# Substitutions in a minibinder against a winged helix-turn-helix regulator

The target is a winged helix-turn-helix transcriptional regulator from Hyphomicrobiales.

Target sequence: MGEKDQPRPLTTSRPALLSEGSDYVFREMIRELVDFAGRLQEIREAIARAMGLTPPQYNILMTLSQMGGDVTVTDLADRLRVSVPFIVTETRRLDTLGLLEKRGDPVDRRRVNLVLTQQALTALNDIAPLQVRVNDILFQTLGGRDLKSISRVTHGLLGSCDDALNEALAGGQPGR

Starting binder: MSIEDYPFEIAKQAYLEKVEKGLDESDRDKLFDKYMEILKANEEVTEEDVDEFIELFNYFFEKGDDYFN

The two are predicted to dock like this:
Amino acid sequence: MGEKDQPRPLTTSRPALLSEGSDYVFREMIRELVDFAGRLQEIREAIARAMGLTPPQYNILMTLSQMGGDVTVTDLADRLRVSVPFIVTETRRLDTLGLLEKRGDPVDRRRVNLVLTQQALTALNDIAPLQVRVNDILFQTLGGRDLKSISRVTHGLLGSCDDALNEALAGGQPGR
Amino acid sequence: MSIEDYPFEIAKQAYLEKVEKGLDESDRDKLFDKYMEILKANEEVTEEDVDEFIELFNYFFEKGDDYFN
């Protein structure tokens, strides 16, 4: 292929993200992250179908089971990085299915808490062996130090997303 | 408009009044009470509809500019 003789613009100026002046490792890391995210989503969709749920419904139940008490629609929307109206719609559907309840806060009339029903807890317990088997396969190469490192790095990257997106959107506008 | 969309529409109406009148946090409780009363005047409104209005009102009051614009 003739392109290896043509200079290509770097995709980052940070020396830490270059190897011998090349951004190849950085670009491959991005490509593999995107590919893995798509495959992870497919796997989560398969688990959701095994519960008879849509992917958003499964994700909401799993996330609520992890967050503990006193969770509002806004807390859930922030955690899942989706709009409040989307969560309002999906939690109404889950309420109709008997999988969650909404409870007004007796102290703060502007607060509504989400509570998993016993039916939801049972469904989550029933799928847990499948989740364990799938995760043990998917993450079989992941060690404990790797988990801590990926968690720390991913958390930091998520913290930069809004600024990076705003910069990308501004760069698409003439005269800025 | 279906009854399922009603809490959304009432919360949106509250947001539009906030923008039109330049209301701020000091007006929030009054605006909330007004539109809660409007919501509950419809006899078909359920407890679920009230809960949805609460969440949508808070969100639109705080983030309505981003969501609608």

All structures and binding outcomes here are computed predictions, and none has been checked by experiment.

## The binder's second and third helices

Binder Glu52, in helix 3, lies against target Val88 and Arg92 and forms a salt bridge with the arginine. Is the Glu52Leu variant predicted to bind better than the starting design?

Prediction: No, worse. The variant cannot be placed reliably on the target, so its contacts are unknown. Leucine cannot pair with a positive charge, and losing the salt bridge is a plausible cause.

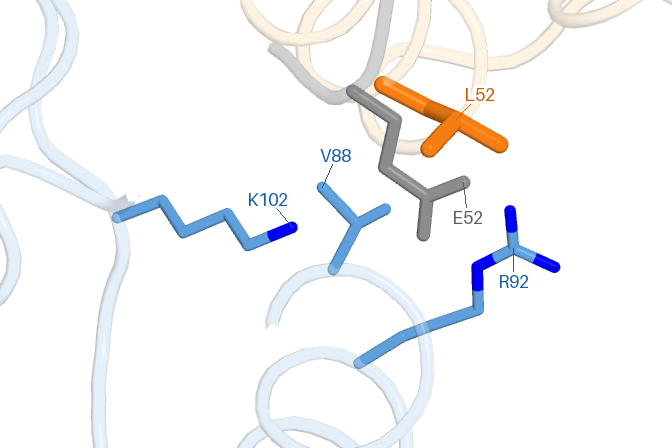
Glu52Leu near target Val88, Arg92 and Lys102, with the old side chain in gray, the new one in orange and the target's residues in blue. The close-ups each come from a single predicted structure, whose polar contacts are dashed; the text goes by what most predictions agree on, which may be fewer bonds.

Binder Asp29, in helix 2, makes a salt bridge with Arg110 in a target loop. Would Asp29Asn be a substitution to regret ordering?

Prediction: Not really; modelled binding is about the same, and the starting design remains the current lead. Asparagine keeps the size but removes the charge, which suggests this salt bridge is not decisive. The variant's position on the target is uncertain, however, so that reading is tentative.

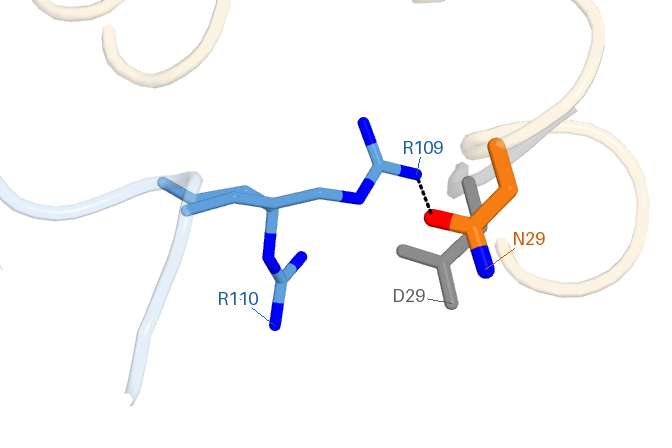
Asp29Asn beside target Arg109 and Arg110.

Binder Glu55, in helix 3, touches target Val73 and hydrogen-bonds to Thr74. Does Glu55Tyr leave the predicted affinity intact?

Prediction: No, computed affinity drops. No dependable bound arrangement emerges. A rigid, bulky ring may fit poorly where a flexible acid sat, though there are no contacts to confirm this.

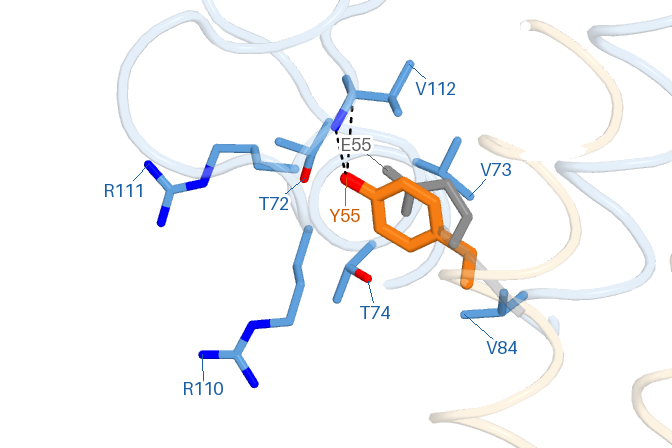
Glu55Tyr among target residues including Val73, Thr74 and Val112.

Binder Tyr59, one turn further along, rests on target Val84 and Pro85. Is Tyr59Arg expected to make the better binder?

Prediction: No, a worse one. The model again fails to settle on a way of docking. Valine and proline offer a nonpolar surface, which probably suits an aromatic ring better than a charged group that needs water or a partner. The starting design is still the current lead.

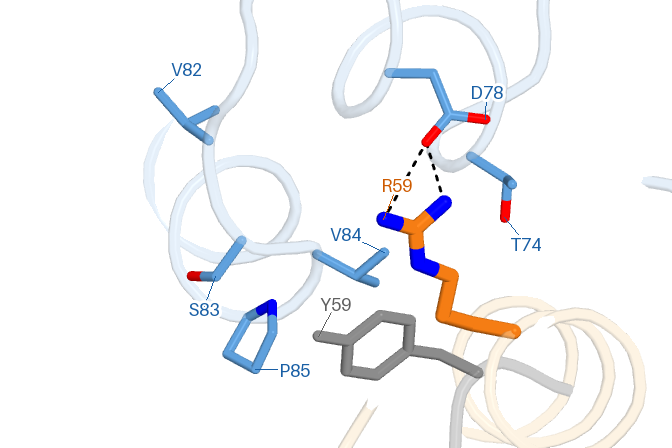
Tyr59Arg near target Ser83, Val84 and Pro85.

## Around target Arg92 and Pro85

Binder Glu48, in helix 3, sits close to target Asp95, another negative charge. Is there reason to regret ordering Glu48Leu?

Prediction: No, modelled binding improves greatly, and this variant becomes the current lead. Leu48 nestles against target Arg92, Asp95 and Lys102. The gain probably comes from removing repulsion while adding packing, since arginine and lysine have long hydrocarbon stems that leucine can cover. Elsewhere, binder Arg28 and Phe32 now touch target Arg110, and binder Glu55 gains contact with target Val88 but loses its hydrogen bond to Thr74.

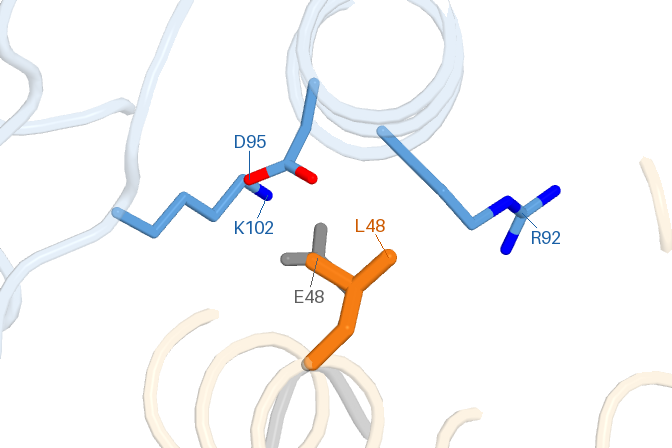
Glu48Leu with target Arg92, Asp95 and Lys102.

Binder Asp5, in helix 1, has no lasting contact with the target. Does the current lead's affinity survive Asp5Asn?

Prediction: Yes, the expected affinity is intact. Asn5 also stays clear of the target, so the charge here seems to matter little. The substitution is not carried forward.

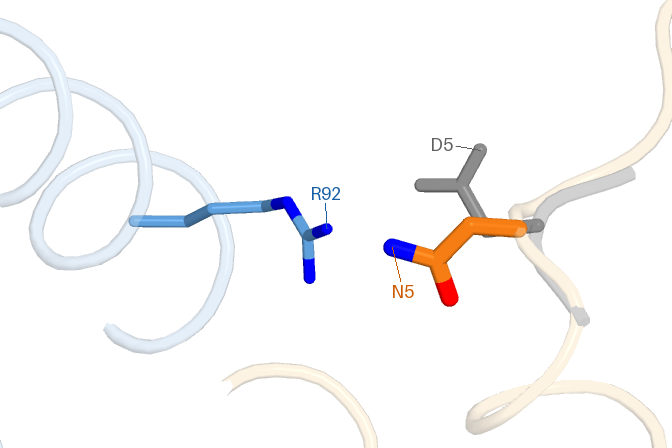
Asp5Asn, with target Arg92 drawn.

Binder Tyr67, near the end of helix 3, leans on target Pro85. Is the Tyr67Trp variant predicted to be the better binder?

Prediction: No, it is comparable, and the current lead stays. Trp67 makes no consistent target contact, and binder Glu55 loses touch with target Val88. Since little changes overall, the contact between this position and the proline appears dispensable.

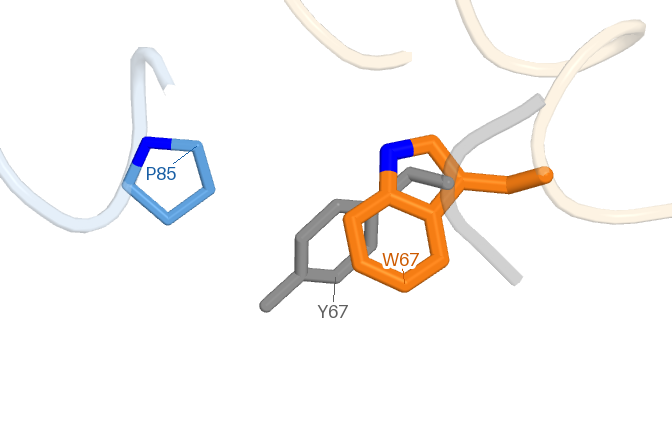
Tyr67Trp near target Pro85.

In the current lead, binder Glu52 still contacts target Val88 and Arg92 and pairs with the arginine's charge. Would ordering Glu52Asp be cause for regret?

Prediction: Probably; computed binding gets worse. Asp52 keeps the Val88 contact and forms salt bridges with both Arg92 and Lys102, but no longer packs against Arg92. Binder Phe32 also loses target Arg110, and binder Glu55 loses a contact with target Lys102. Together with the leucine result, this suggests that position 52 needs glutamate's length as well as its charge. An added salt bridge does not guarantee a better interface.

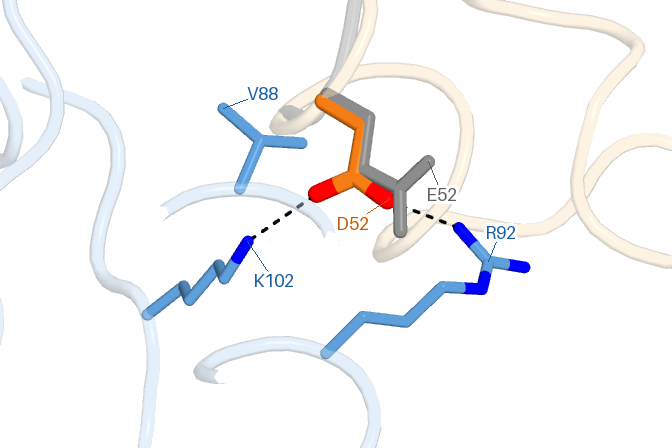
Glu52Asp with target Val88, Arg92 and Lys102.

Binder Tyr59 continues to cover target Val84 and Pro85. Does Tyr59Phe leave the modelled affinity where it is?

Prediction: No, predicted affinity increases, and the current lead becomes Glu48Leu/Tyr59Phe. Phe59 touches the same two residues, while binder Glu55 loses contact with target Val88, so the contacts alone do not explain the gain. Removing the hydroxyl may spare a polar group an unfavorable nonpolar setting, which would also fit the result with arginine.

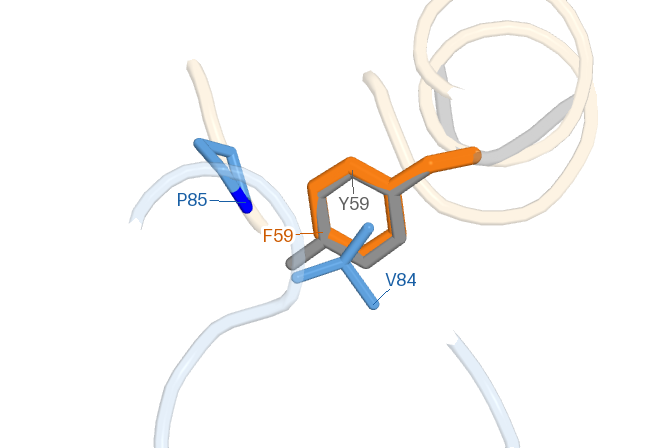
Tyr59Phe against target Val84 and Pro85.

## Binder positions 49 to 51 and their target neighbors

Binder Asp49, in helix 3, forms a salt bridge with target Arg92. Is Asp49Leu predicted to bind better than the current lead?

Prediction: No, worse, so Asp49 stays. Leu49 finds no stable contact with the target. Elsewhere, binder Glu4 pairs with target Arg92, binder Phe8 touches target Pro85, and binder Glu55 regains target Val88. In this background, those additions apparently do not make up for the lost salt bridge.

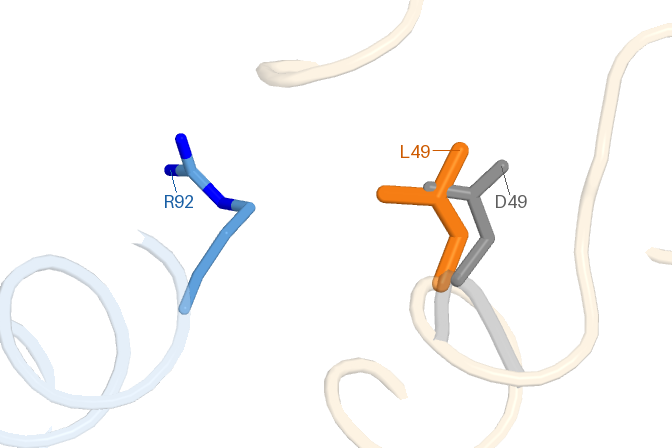
Asp49Leu near target Arg92.

Binder Asp51, also in helix 3, touches Lys102 and Val112 on the target's strands. Is Asp51Phe an order one would regret?

Prediction: No, it improves modelled binding, making Glu48Leu/Asp51Phe/Tyr59Phe the current lead. Phe51 keeps both contacts and extends to target Arg103 and Gly104. Glycine has no side chain, so it likely leaves room for a flat ring to lie on the strand, with the valine and the lysine's stem providing nonpolar surface nearby.

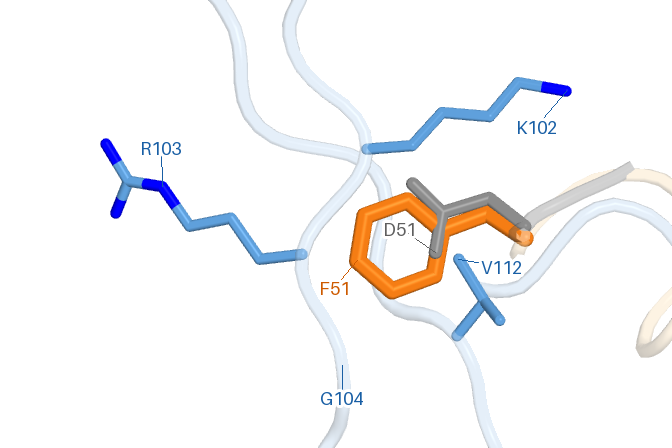
Asp51Phe with target Lys102, Arg103, Gly104 and Val112.

With Phe51 in place, binder Asp49 still pairs with target Arg92. Does Asp49Leu leave affinity intact in this background?

Prediction: Yes, computed affinity is about the same, and the current lead is unchanged. Leu49 again makes no lasting contact, and binder Phe8 again picks up target Pro85. The contacts do not show why the earlier penalty disappears. Perhaps Phe51 makes the interface less dependent on this salt bridge, but leucine helps in neither background.

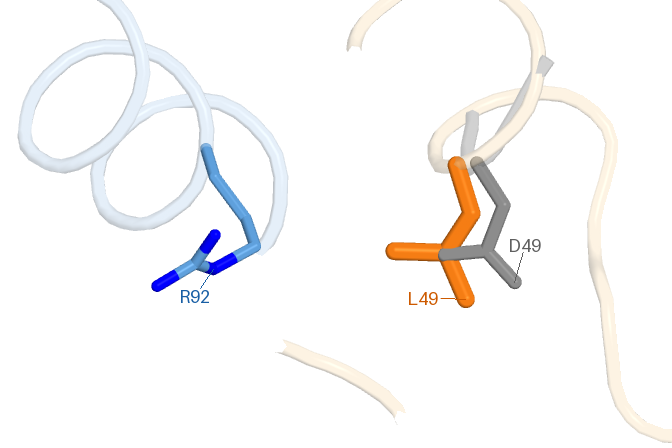
Asp49Leu in the Phe51 background, near target Arg92.

Binder Phe51 spans target Lys102, Arg103, Gly104 and Val112. Is the Phe51Glu variant expected to be the stronger binder?

Prediction: No, a weaker one, so Phe51 stays. Glu51 reaches only Lys102 and Val112, as aspartate did, and forms no salt bridge despite the nearby lysine. Both acids fare worse than phenylalanine, suggesting that this site rewards broad nonpolar coverage more than complementary charge.

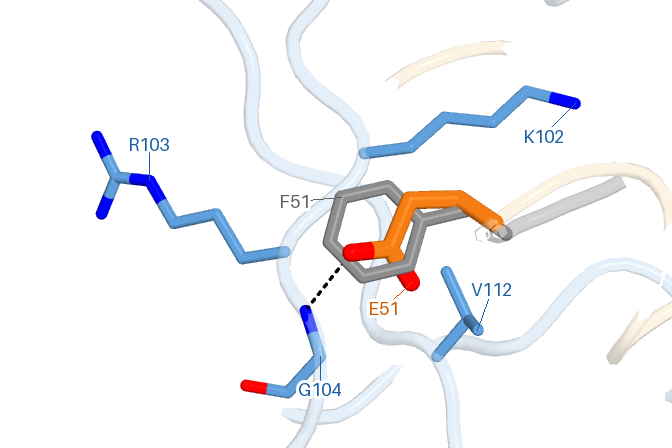
Phe51Glu with target Lys102, Arg103, Gly104 and Val112.

Binder Val50 lies in helix 3 but has no regular contact with the target. Would Val50Glu be a regrettable order?

Prediction: Not really; expected binding is essentially unchanged, and the substitution is not kept. Glu50 does not engage the target either. Adjacent residues in a helix point about 100 degrees apart, which may be why position 50 is tolerant while position 51 is sensitive.

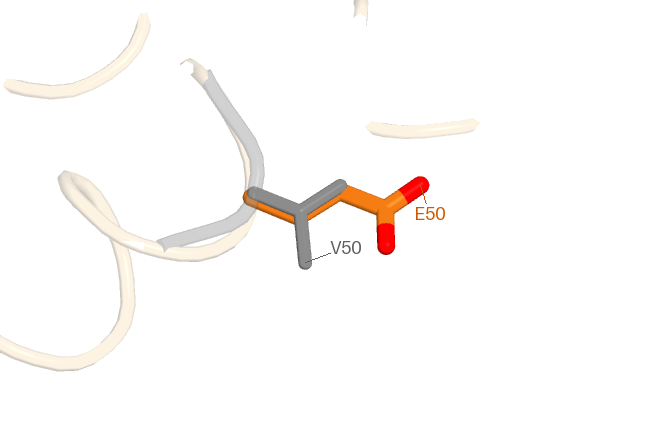
Val50Glu, with no target residue close enough to be drawn.

## The binder's C-terminal end

Binder Tyr67 still rests against target Pro85. Does Tyr67Phe preserve the predicted affinity?

Prediction: Yes, modelled affinity holds, and the current lead keeps its tyrosine. Phe67 retains the proline contact. The same hydroxyl removal helps at position 59, but all three aromatic residues perform similarly here, probably because this position is peripheral.

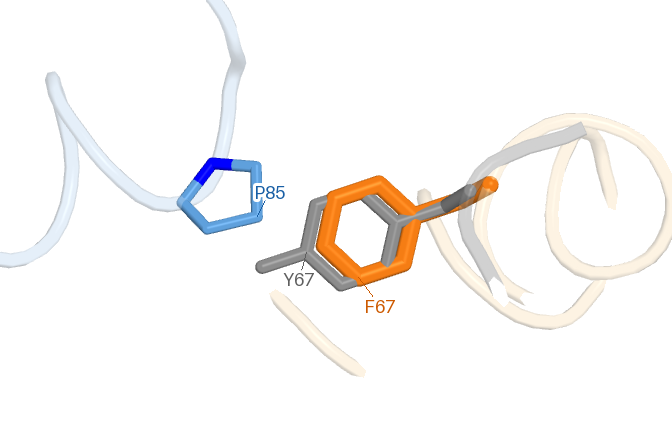
Tyr67Phe beside target Pro85.

## What the target wants from a binder

The best design overall is Glu48Leu/Asp51Phe/Tyr59Phe. It is predicted to bind far better than the starting design, and its interface is modelled with confidence.

Final binder: MSIEDYPFEIAKQAYLEKVEKGLDESDRDKLFDKYMEILKANEEVTELDVFEFIELFNFFFEKGDDYFN

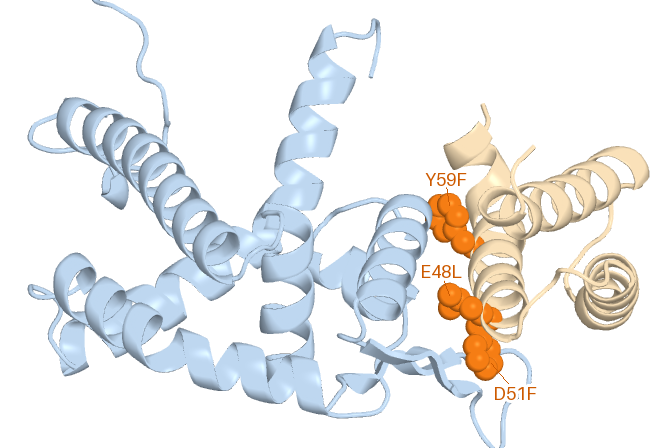
The whole final complex, with the target in pale blue, the binder in pale orange and the side chains that differ from the start as orange spheres.

The predictions favor an interface carried by binder helix 3, with nonpolar side chains at three sites. Leucine at 48, against target Arg92, Asp95 and Lys102, gives the one large single gain. Phenylalanine at 51 covers the target's strands around Gly104 and Val112, and phenylalanine at 59 covers target Val84 and Pro85.

They also favor keeping certain acids. Binder Glu52 combines packing with a salt bridge to target Arg92. Binder Glu55, tested only against tyrosine, ends up touching target Val73 and Val112 and pairing with Lys102. Binder Asp49 is worth keeping, although its value depends on the background.

Binder helix 2 adds support through Asp29, Phe32 and Asp33 at the target's Arg109 and Arg110 loop, but only Asp29 is tested, with an uncertain result. Binder positions 5, 50 and 67 tolerate the substitutions tried.

The predictions argue against an acid at 48 or 51, a shorter or uncharged replacement at 52, tyrosine at 55 and arginine at 59. Although this target surface is rich in arginine and lysine, they favor acids only where these pair well, and nonpolar packing at sites where an acid finds no partner.